# Reading the interface between a minibinder and a GYD domain

The starting design is a 71-residue minibinder that lays two helices against its target, a GYD domain-containing protein from Pseudonocardiaceae.

Target sequence: MAKFAIFFSYKPETWDRMMMKPGERTAAVRQLTESVGGSLESVYYMLGDRDGFVVFDVPDTSTAAAVSVAVTSTGAFSHLETRQLIAAEDLPSLLEKAASARESYRRPGD

Starting design: SATERLIRRLQRQIAAKVEEIESLDRQLAAAAASGAGDAYDQIRRIIRQIGEGWSQFNRLAMRLAEAAQRL

Co-folded model of the target and the binder:
């Protein structure tokens, strides 16, 4: 599983639809991620330039791209930005290998 | 139409960008596993390239959605 975030802003007409059917958008995103073998981890709405972001897991990069295109193609968003994430528990392993290689290569006496 | 040609071009560009990011994902895994003396610099460069790839993908996806609205 790979982890991704999508940051988004709704068009004004999307806000109107949300007021009529609260929660419908979250359920649609959950259904979409599950339909491609993934899962929706969280949804947050934000104060500021963007309206919110979602965090989800999918099998691979091409699946994340498919989710992103599907969501973008609804026409509901004025902004949509997909980012690949590194989970905090995975970072030490990546850095340990990089640090070890760097020590062998760049330290005095290497 | 011109709009339809633009849409097909954007779809091809998106597909190519996804393939590029997938290649970078494999390169990152290989660099992390290699233990080569320059692995740190390689990992740092690949992470930046993945981020740039997603930035380019995001711009293409929005352009595709905009073009589709004009169709």
């Amino acid at each position: 599983m790979a982890k991704f975030a999508i940051f988004f802003s709704y068009k004004p007409e999307t806000w109107d639809r949300m007021m009529m059917k609260p929660g419908e958008r979250t359920a649609a995103v959950r259904q979409l991620t599950e339909s491609v073998g993934g899962s929706l981890e969280s949804v947050y709405y934000m104060l500021g330039d963007r309206d919110g972001f979602v965090v989800f897991d999918v099998p691979d990069t091409s699946t994340a791209a498919a989710v992103s295109v599907a969501v973008t193609s609804t026409g509901a968003f004025s902004h949509l930005e997909t980012r690949q994430l590194i989970a905090a528990e995975d970072l030490p392993s990546l850095l340990e290998k990089a640090a070890s290689a760097r020590e062998s290569y760049r330290r005095p006496g290497d | 139409s011109a709009t339809e040609r633009l849409i097909r071009r954007l779809q091809r560009q998106i597909a190519a960008k996804v393939e590029e990011i997938e290649s970078l994902d494999r390169q990152l895994a290989a660099a992390a596993a290699s233990g080569a003396g320059d692995a740190y610099d390689q990992i740092r460069r690949i992470i930046r390239q993945i981020g740039e790839g997603w930035s380019q993908f995001n711009r293409l996806a929005m352009r595709l959605a905009e073009a589709a609205q004009r169709l």

On the binder's first helix, V18, I21, E22 and D25 gather around target T61, S62 and A65. On the second, W54, F57 and N58 cover a target helix and its neighbouring strands, while Y40 reaches target A98 and R102.

Every structure and binding effect described here is computed, not measured. Each design makes substitutions in the current lead, the best binder up to that point.

## The flanks of the interface

Does Y to L at position 40, with I to R at position 47, make a stronger or weaker candidate? Weaker, by prediction. On the second helix, L40 keeps the tyrosine's contact with target A98 but loses R102, and position 47 trades a faint contact with target L94 for one with I86. This design alone cannot separate the two effects.

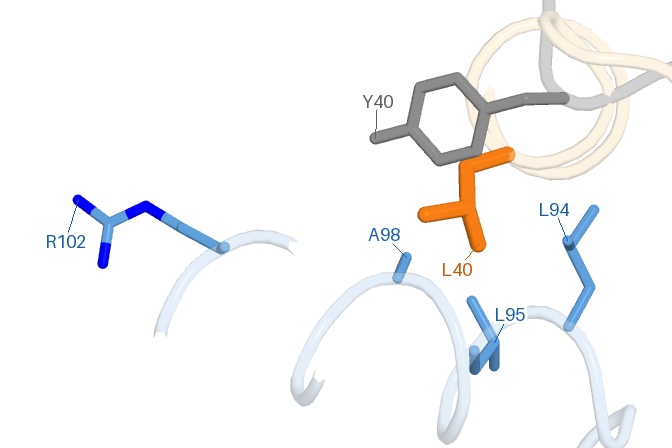
Y to L at position 40 (old side chain gray, new orange), with target L94, L95, A98 and R102 in blue. These views use one predicted model apiece and draw its polar contacts as dashes; a bond that most other predictions lack is treated as absent in the text.

With A to N at position 33 and A to Q at position 68, is binding tighter or looser? Tighter, as modelled, and this becomes the current lead. N33 grazes target K97 as alanine did, and Q68 newly brushes target S73. Such light contacts do not explain the gain.

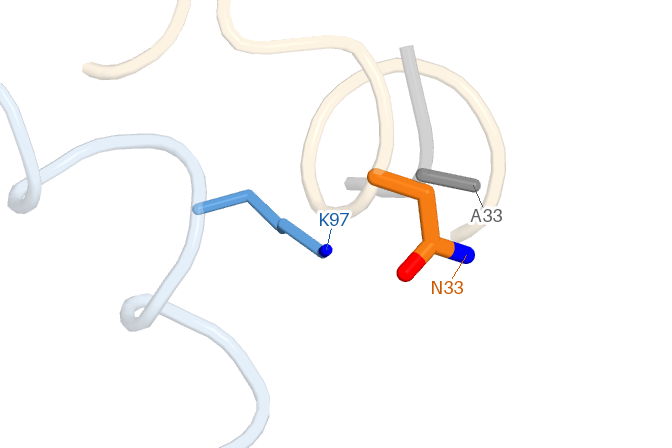
A to N at position 33, beside target K97.

Is A to I at position 61, with A to S at position 65, favourable for binding? It looks neutral in the prediction, so the current lead stays. I61 rests against target S68 and T72, and the S65 hydroxyl adds a hydrogen bond to the target T72 backbone. The extra contacts bring no net benefit.

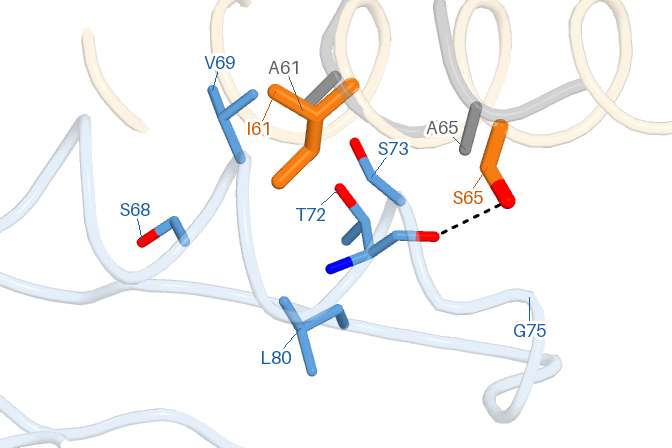
A to I at position 61 and A to S at position 65, with target S68, V69, T72, S73, G75 and L80.

With I to M at position 47 and A to S at position 65, does the binder hold on differently? Yes, it is predicted to hold better, and both substitutions carry forward. Flexible M47 settles against hydrophobic target I86, which isoleucine only skimmed, and S65 again bonds to the target T72 backbone. Either or both may help.

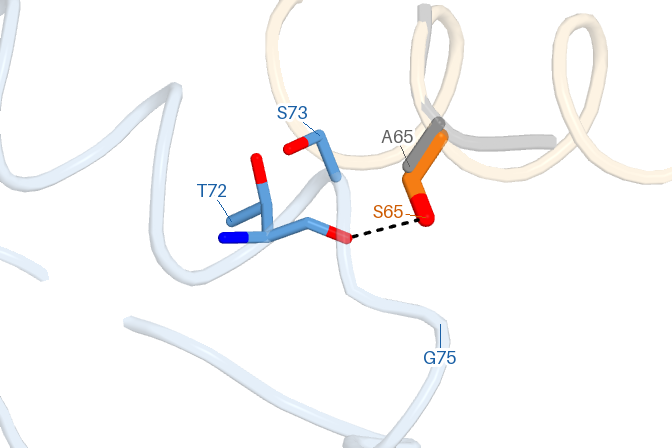
A to S at position 65, with target T72, S73 and G75.

## Along the target's helices

Does V to L at position 18, with E to N at position 22, gain or lose affinity? It loses a great deal of predicted affinity. The larger L18 reaches target T61, while N22 and neighbouring I21 lose their packing there. Crowding, the shorter side chain at 22, or both may unsettle the first helix.

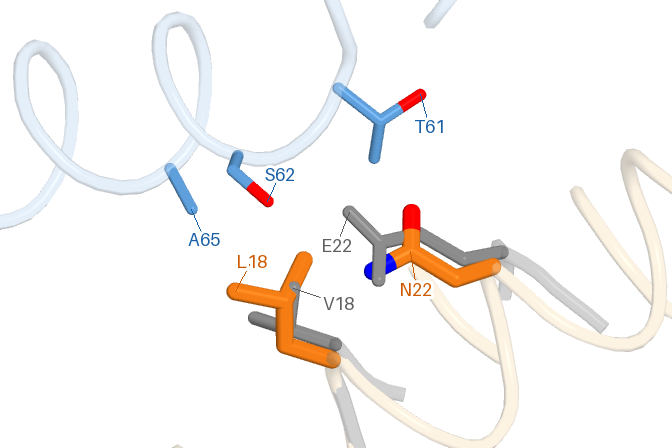
V to L at position 18 and E to N at position 22, with target T61, S62 and A65.

Is the candidate stronger or weaker with Y to F at position 40 and M to L at position 62? Neither; it is modelled as equivalent and is not kept. F40 retains contact with target L95, A98, A99 and R102, suggesting the hydroxyl is dispensable. L62 only brushes target F77 and S78, where methionine lay against S78 and H79.

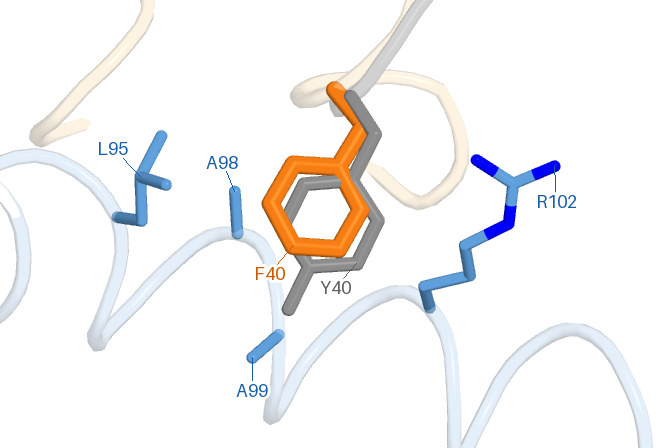
Y to F at position 40, with target L95, A98, A99 and R102.

Does F to Q at position 57 tighten or loosen binding? Predicted binding is far looser. The ring covered target A65, S68 and V69, whereas glutamine offers a hydrogen bond to S68. A polar bond apparently cannot replace broad nonpolar contact here.

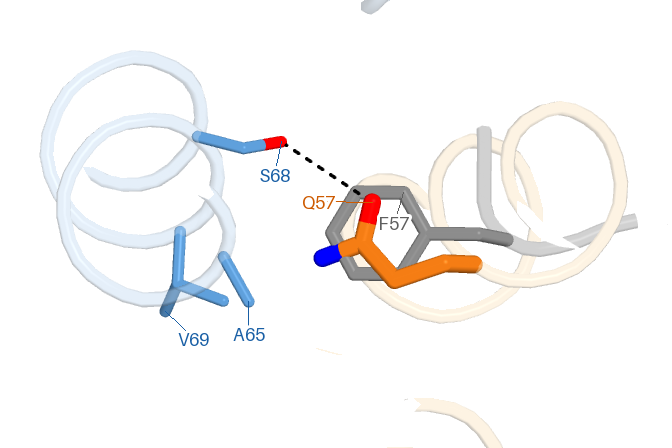
F to Q at position 57, facing target A65, S68 and V69.

Is Y to L at position 40 favourable or unfavourable by itself? Favourable, as computed, giving a new current lead. Leucine keeps target A98 and R102 but gives up L95 and A99, so the contacts do not explain the gain. The earlier paired loss now points toward R47, a charge beside hydrophobic residues, although the rest of the binder has also changed.

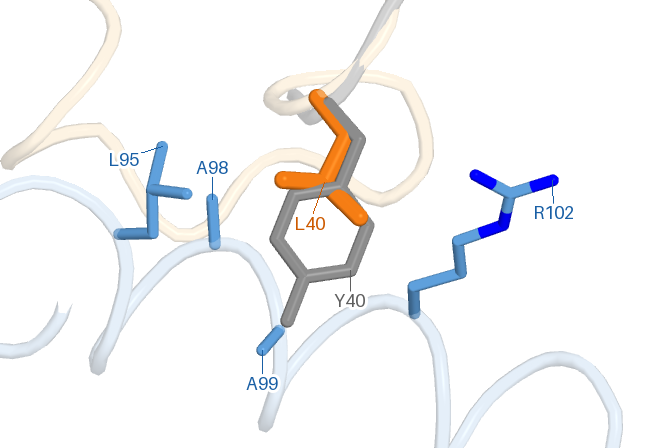
Y to L at position 40, with target L95, A98, A99 and R102.

Does the hold change with L to V at position 40 and I to M at position 50? Yes, the modelled hold weakens sharply. The shorter V40 reaches target A98 but not R102, and M50, like isoleucine, hardly meets target Q84. D25 also loses its hydrogen bond to target T61. Neither substitution can be singled out.

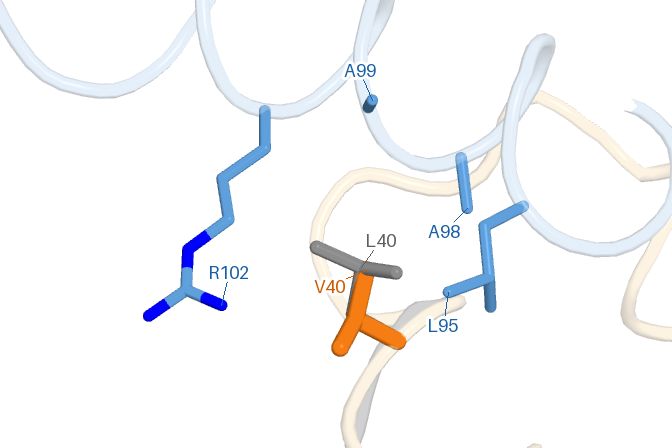
L to V at position 40, with target L95, A98, A99 and R102.

## The central patch and its neighbouring loop

Is affinity gained or lost with M to V at position 47 and W to L at position 54? Much is predicted to be lost. M47 lightly met target I86 and L94, while W54 spanned target F4, T61, A64, A65 and T82 and hydrogen-bonded to Q84. Losing the large ring is the likelier cause, but this design cannot be placed reliably, so its contacts are unknown.

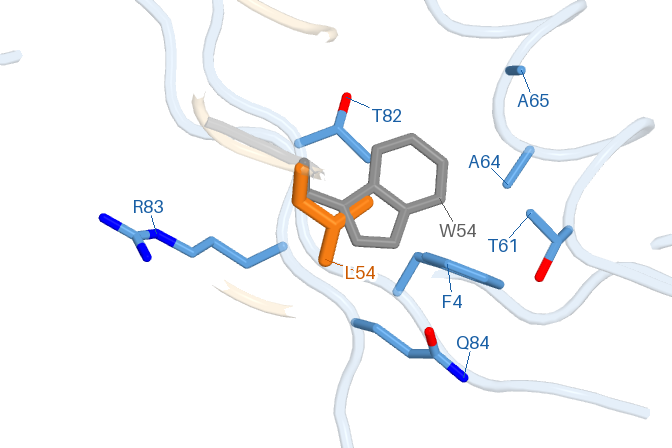
W to L at position 54, overlaid on the current lead's pose, with target F4, T61, A64, A65, T82, R83 and Q84.

Would I to V at position 43, with Q to R at position 69, be stronger or weaker? Weaker, the prediction suggests. V43 only grazes target L95, on which isoleucine rested. Q69 lay against target G75, whereas R69 sits near the positive target K11. Lost packing and charge repulsion may both contribute.

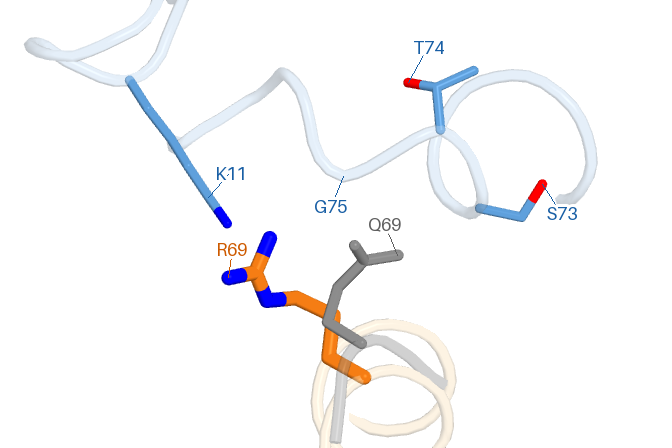
Q to R at position 69, with target K11, S73, T74 and G75.

Does the design with F to A at position 57 bind more tightly or more loosely? Far more loosely, as modelled. Alanine makes no lasting contact where the ring covered target A65, S68 and V69. Together with the glutamine result, this suggests the patch needs nonpolar bulk.

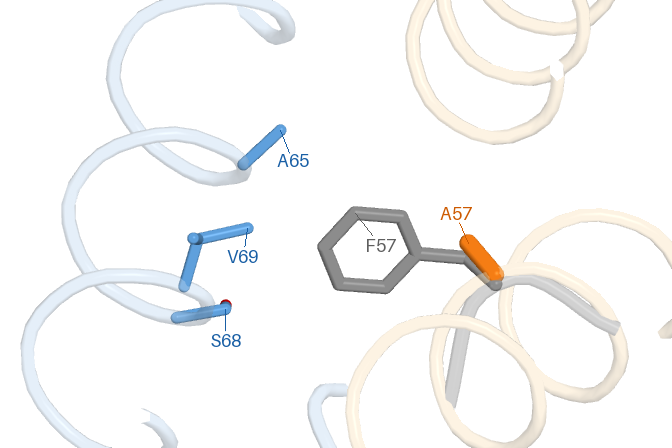
F to A at position 57, facing target A65, S68 and V69.

Is A to Y at position 61 favourable or unfavourable? Strongly unfavourable for predicted binding. Alanine scarcely met target T72; tyrosine presses on target S68, T72 and L80 and hydrogen-bonds to T82 and the backbone of L80 and E81. However, F57 loses target V69 and M62 loses target S78. The ring may disturb its neighbours in a space that tolerated isoleucine.

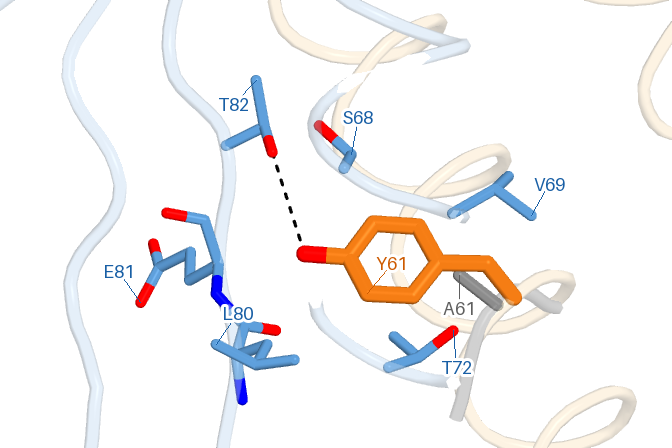
A to Y at position 61, with target S68, V69, T72, L80, E81 and T82.

With D to L at position 25 and W to V at position 54, is the grip any different? Yes, it is expected to be far weaker. The substitutions remove the aspartate that bonded to target T61 and the broad tryptophan ring. No dependable bound arrangement emerges, as with the other design lacking W54, though neither isolates that residue.

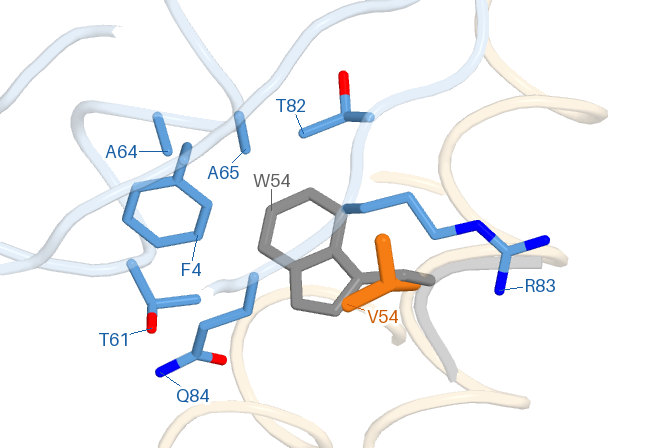
W to V at position 54, overlaid on the current lead's pose, with target F4, T61, A64, A65, T82, R83 and Q84.

## The target's C-terminal helix

Does N to E at position 33, with G to E at position 37, gain or lose affinity? Neither; computed affinity is conserved and the current lead stays. E33 turns a faint contact with target K97 into a salt bridge and a backbone hydrogen bond. In the binder's loop, E37 meets target Y105, where glycine skimmed target R102.

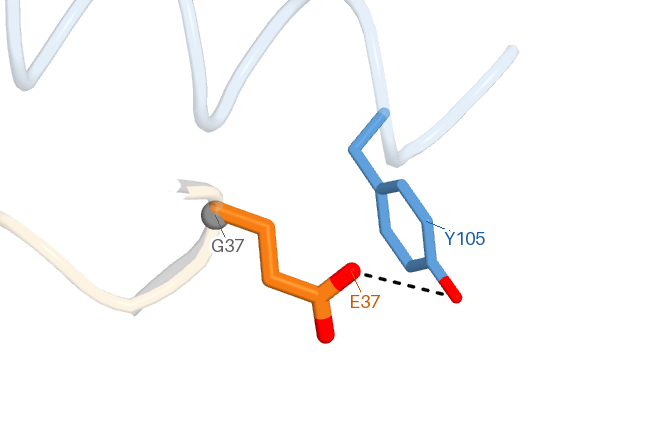
G to E at position 37, beside target Y105.

Does I to E at position 43 give a stronger or weaker candidate? Weaker, as modelled. Glutamate gives up the packing against target L95 and only brushes L94 and A98. A charge probably suits this nonpolar surface poorly.

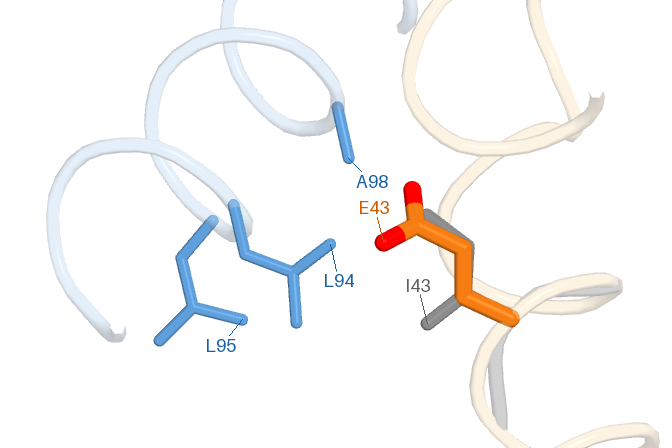
I to E at position 43, with target L94, L95 and A98.

Is binding tighter or looser with only N to E at position 33? Neither; it is predicted to be about the same, and the substitution is not kept. E33 again forms a salt bridge with target K97, which asparagine merely grazed. Competition from water may cancel the benefit.

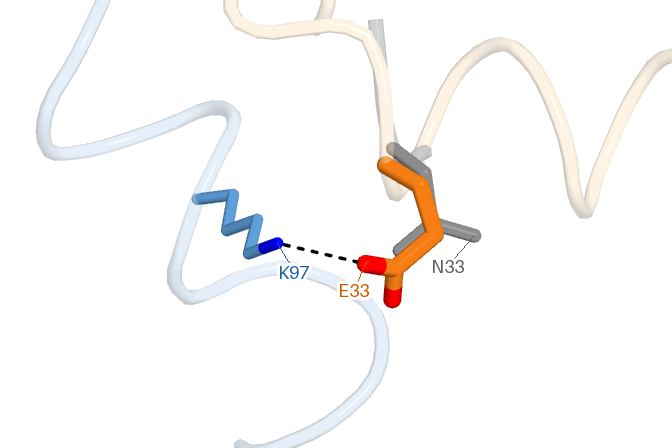
N to E at position 33, beside target K97.

## Polar contacts around the centre

Is N to R at position 58 favourable for binding? It is computed to be unfavourable. Asparagine lay against target E81 and bonded to the T82 backbone. Arginine stretches along target H79, L80 and E81 without that bond, and W54 loses its bond to target Q84. The short amide seems to fit better.

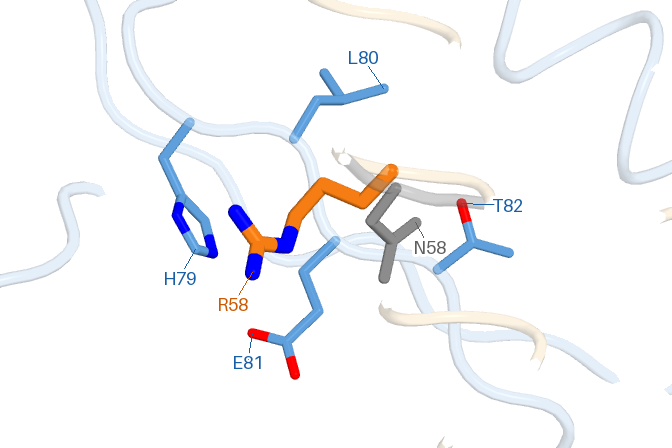
N to R at position 58, with target H79, L80, E81 and T82.

Does the binder hold on differently with D to F at position 25 and D to L at position 41? Yes, it loses much of its predicted hold. F25 leans on target Q84 instead of hydrogen-bonding to target T61. L41 drops a faint contact with target R102, which L40 also loses. Removing either acidic group could be responsible.

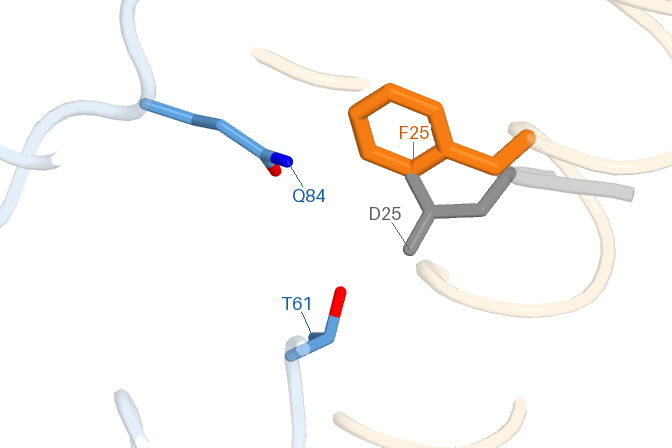
D to F at position 25, with target T61 and Q84.

## The whole interface

Which design ranks highest? It is the one carrying A to N at position 33, Y to L at position 40, I to M at position 47, A to S at position 65 and A to Q at position 68. It is predicted to bind far better than the start, with a confidently modelled interface.

Its sequence: SATERLIRRLQRQIAAKVEEIESLDRQLAAAANSGAGDALDQIRRIMRQIGEGWSQFNRLAMRLSEAQQRL

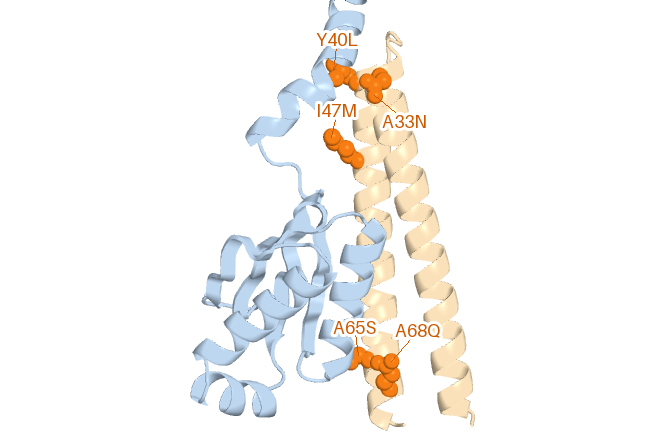
The final complex, with the target pale blue, the binder pale orange and side chains that differ from the start as orange spheres.

What does this target want from a binder? The predictions favour large aromatics at the centre: F57 over target A65, S68 and V69, and probably W54 between target F4, T61 and T82. Around them, they favour short hydrogen-bonding side chains, with D25 at target T61, N58 at the target T82 backbone and S65 at the target T72 backbone. Medium nonpolar side chains at binder positions 40, 43 and 47 suit the surface around target I86, L95 and A98. The evidence for binder positions 25, 47, 54 and 65 comes only from paired substitutions.

The predictions argue against shrinking the central aromatics, placing tyrosine at 61 or arginine at 58, and putting charge at 43 or, probably, 47. They also favour keeping the binder's V18 and E22 pair, and they give no reward for a salt bridge to target K97.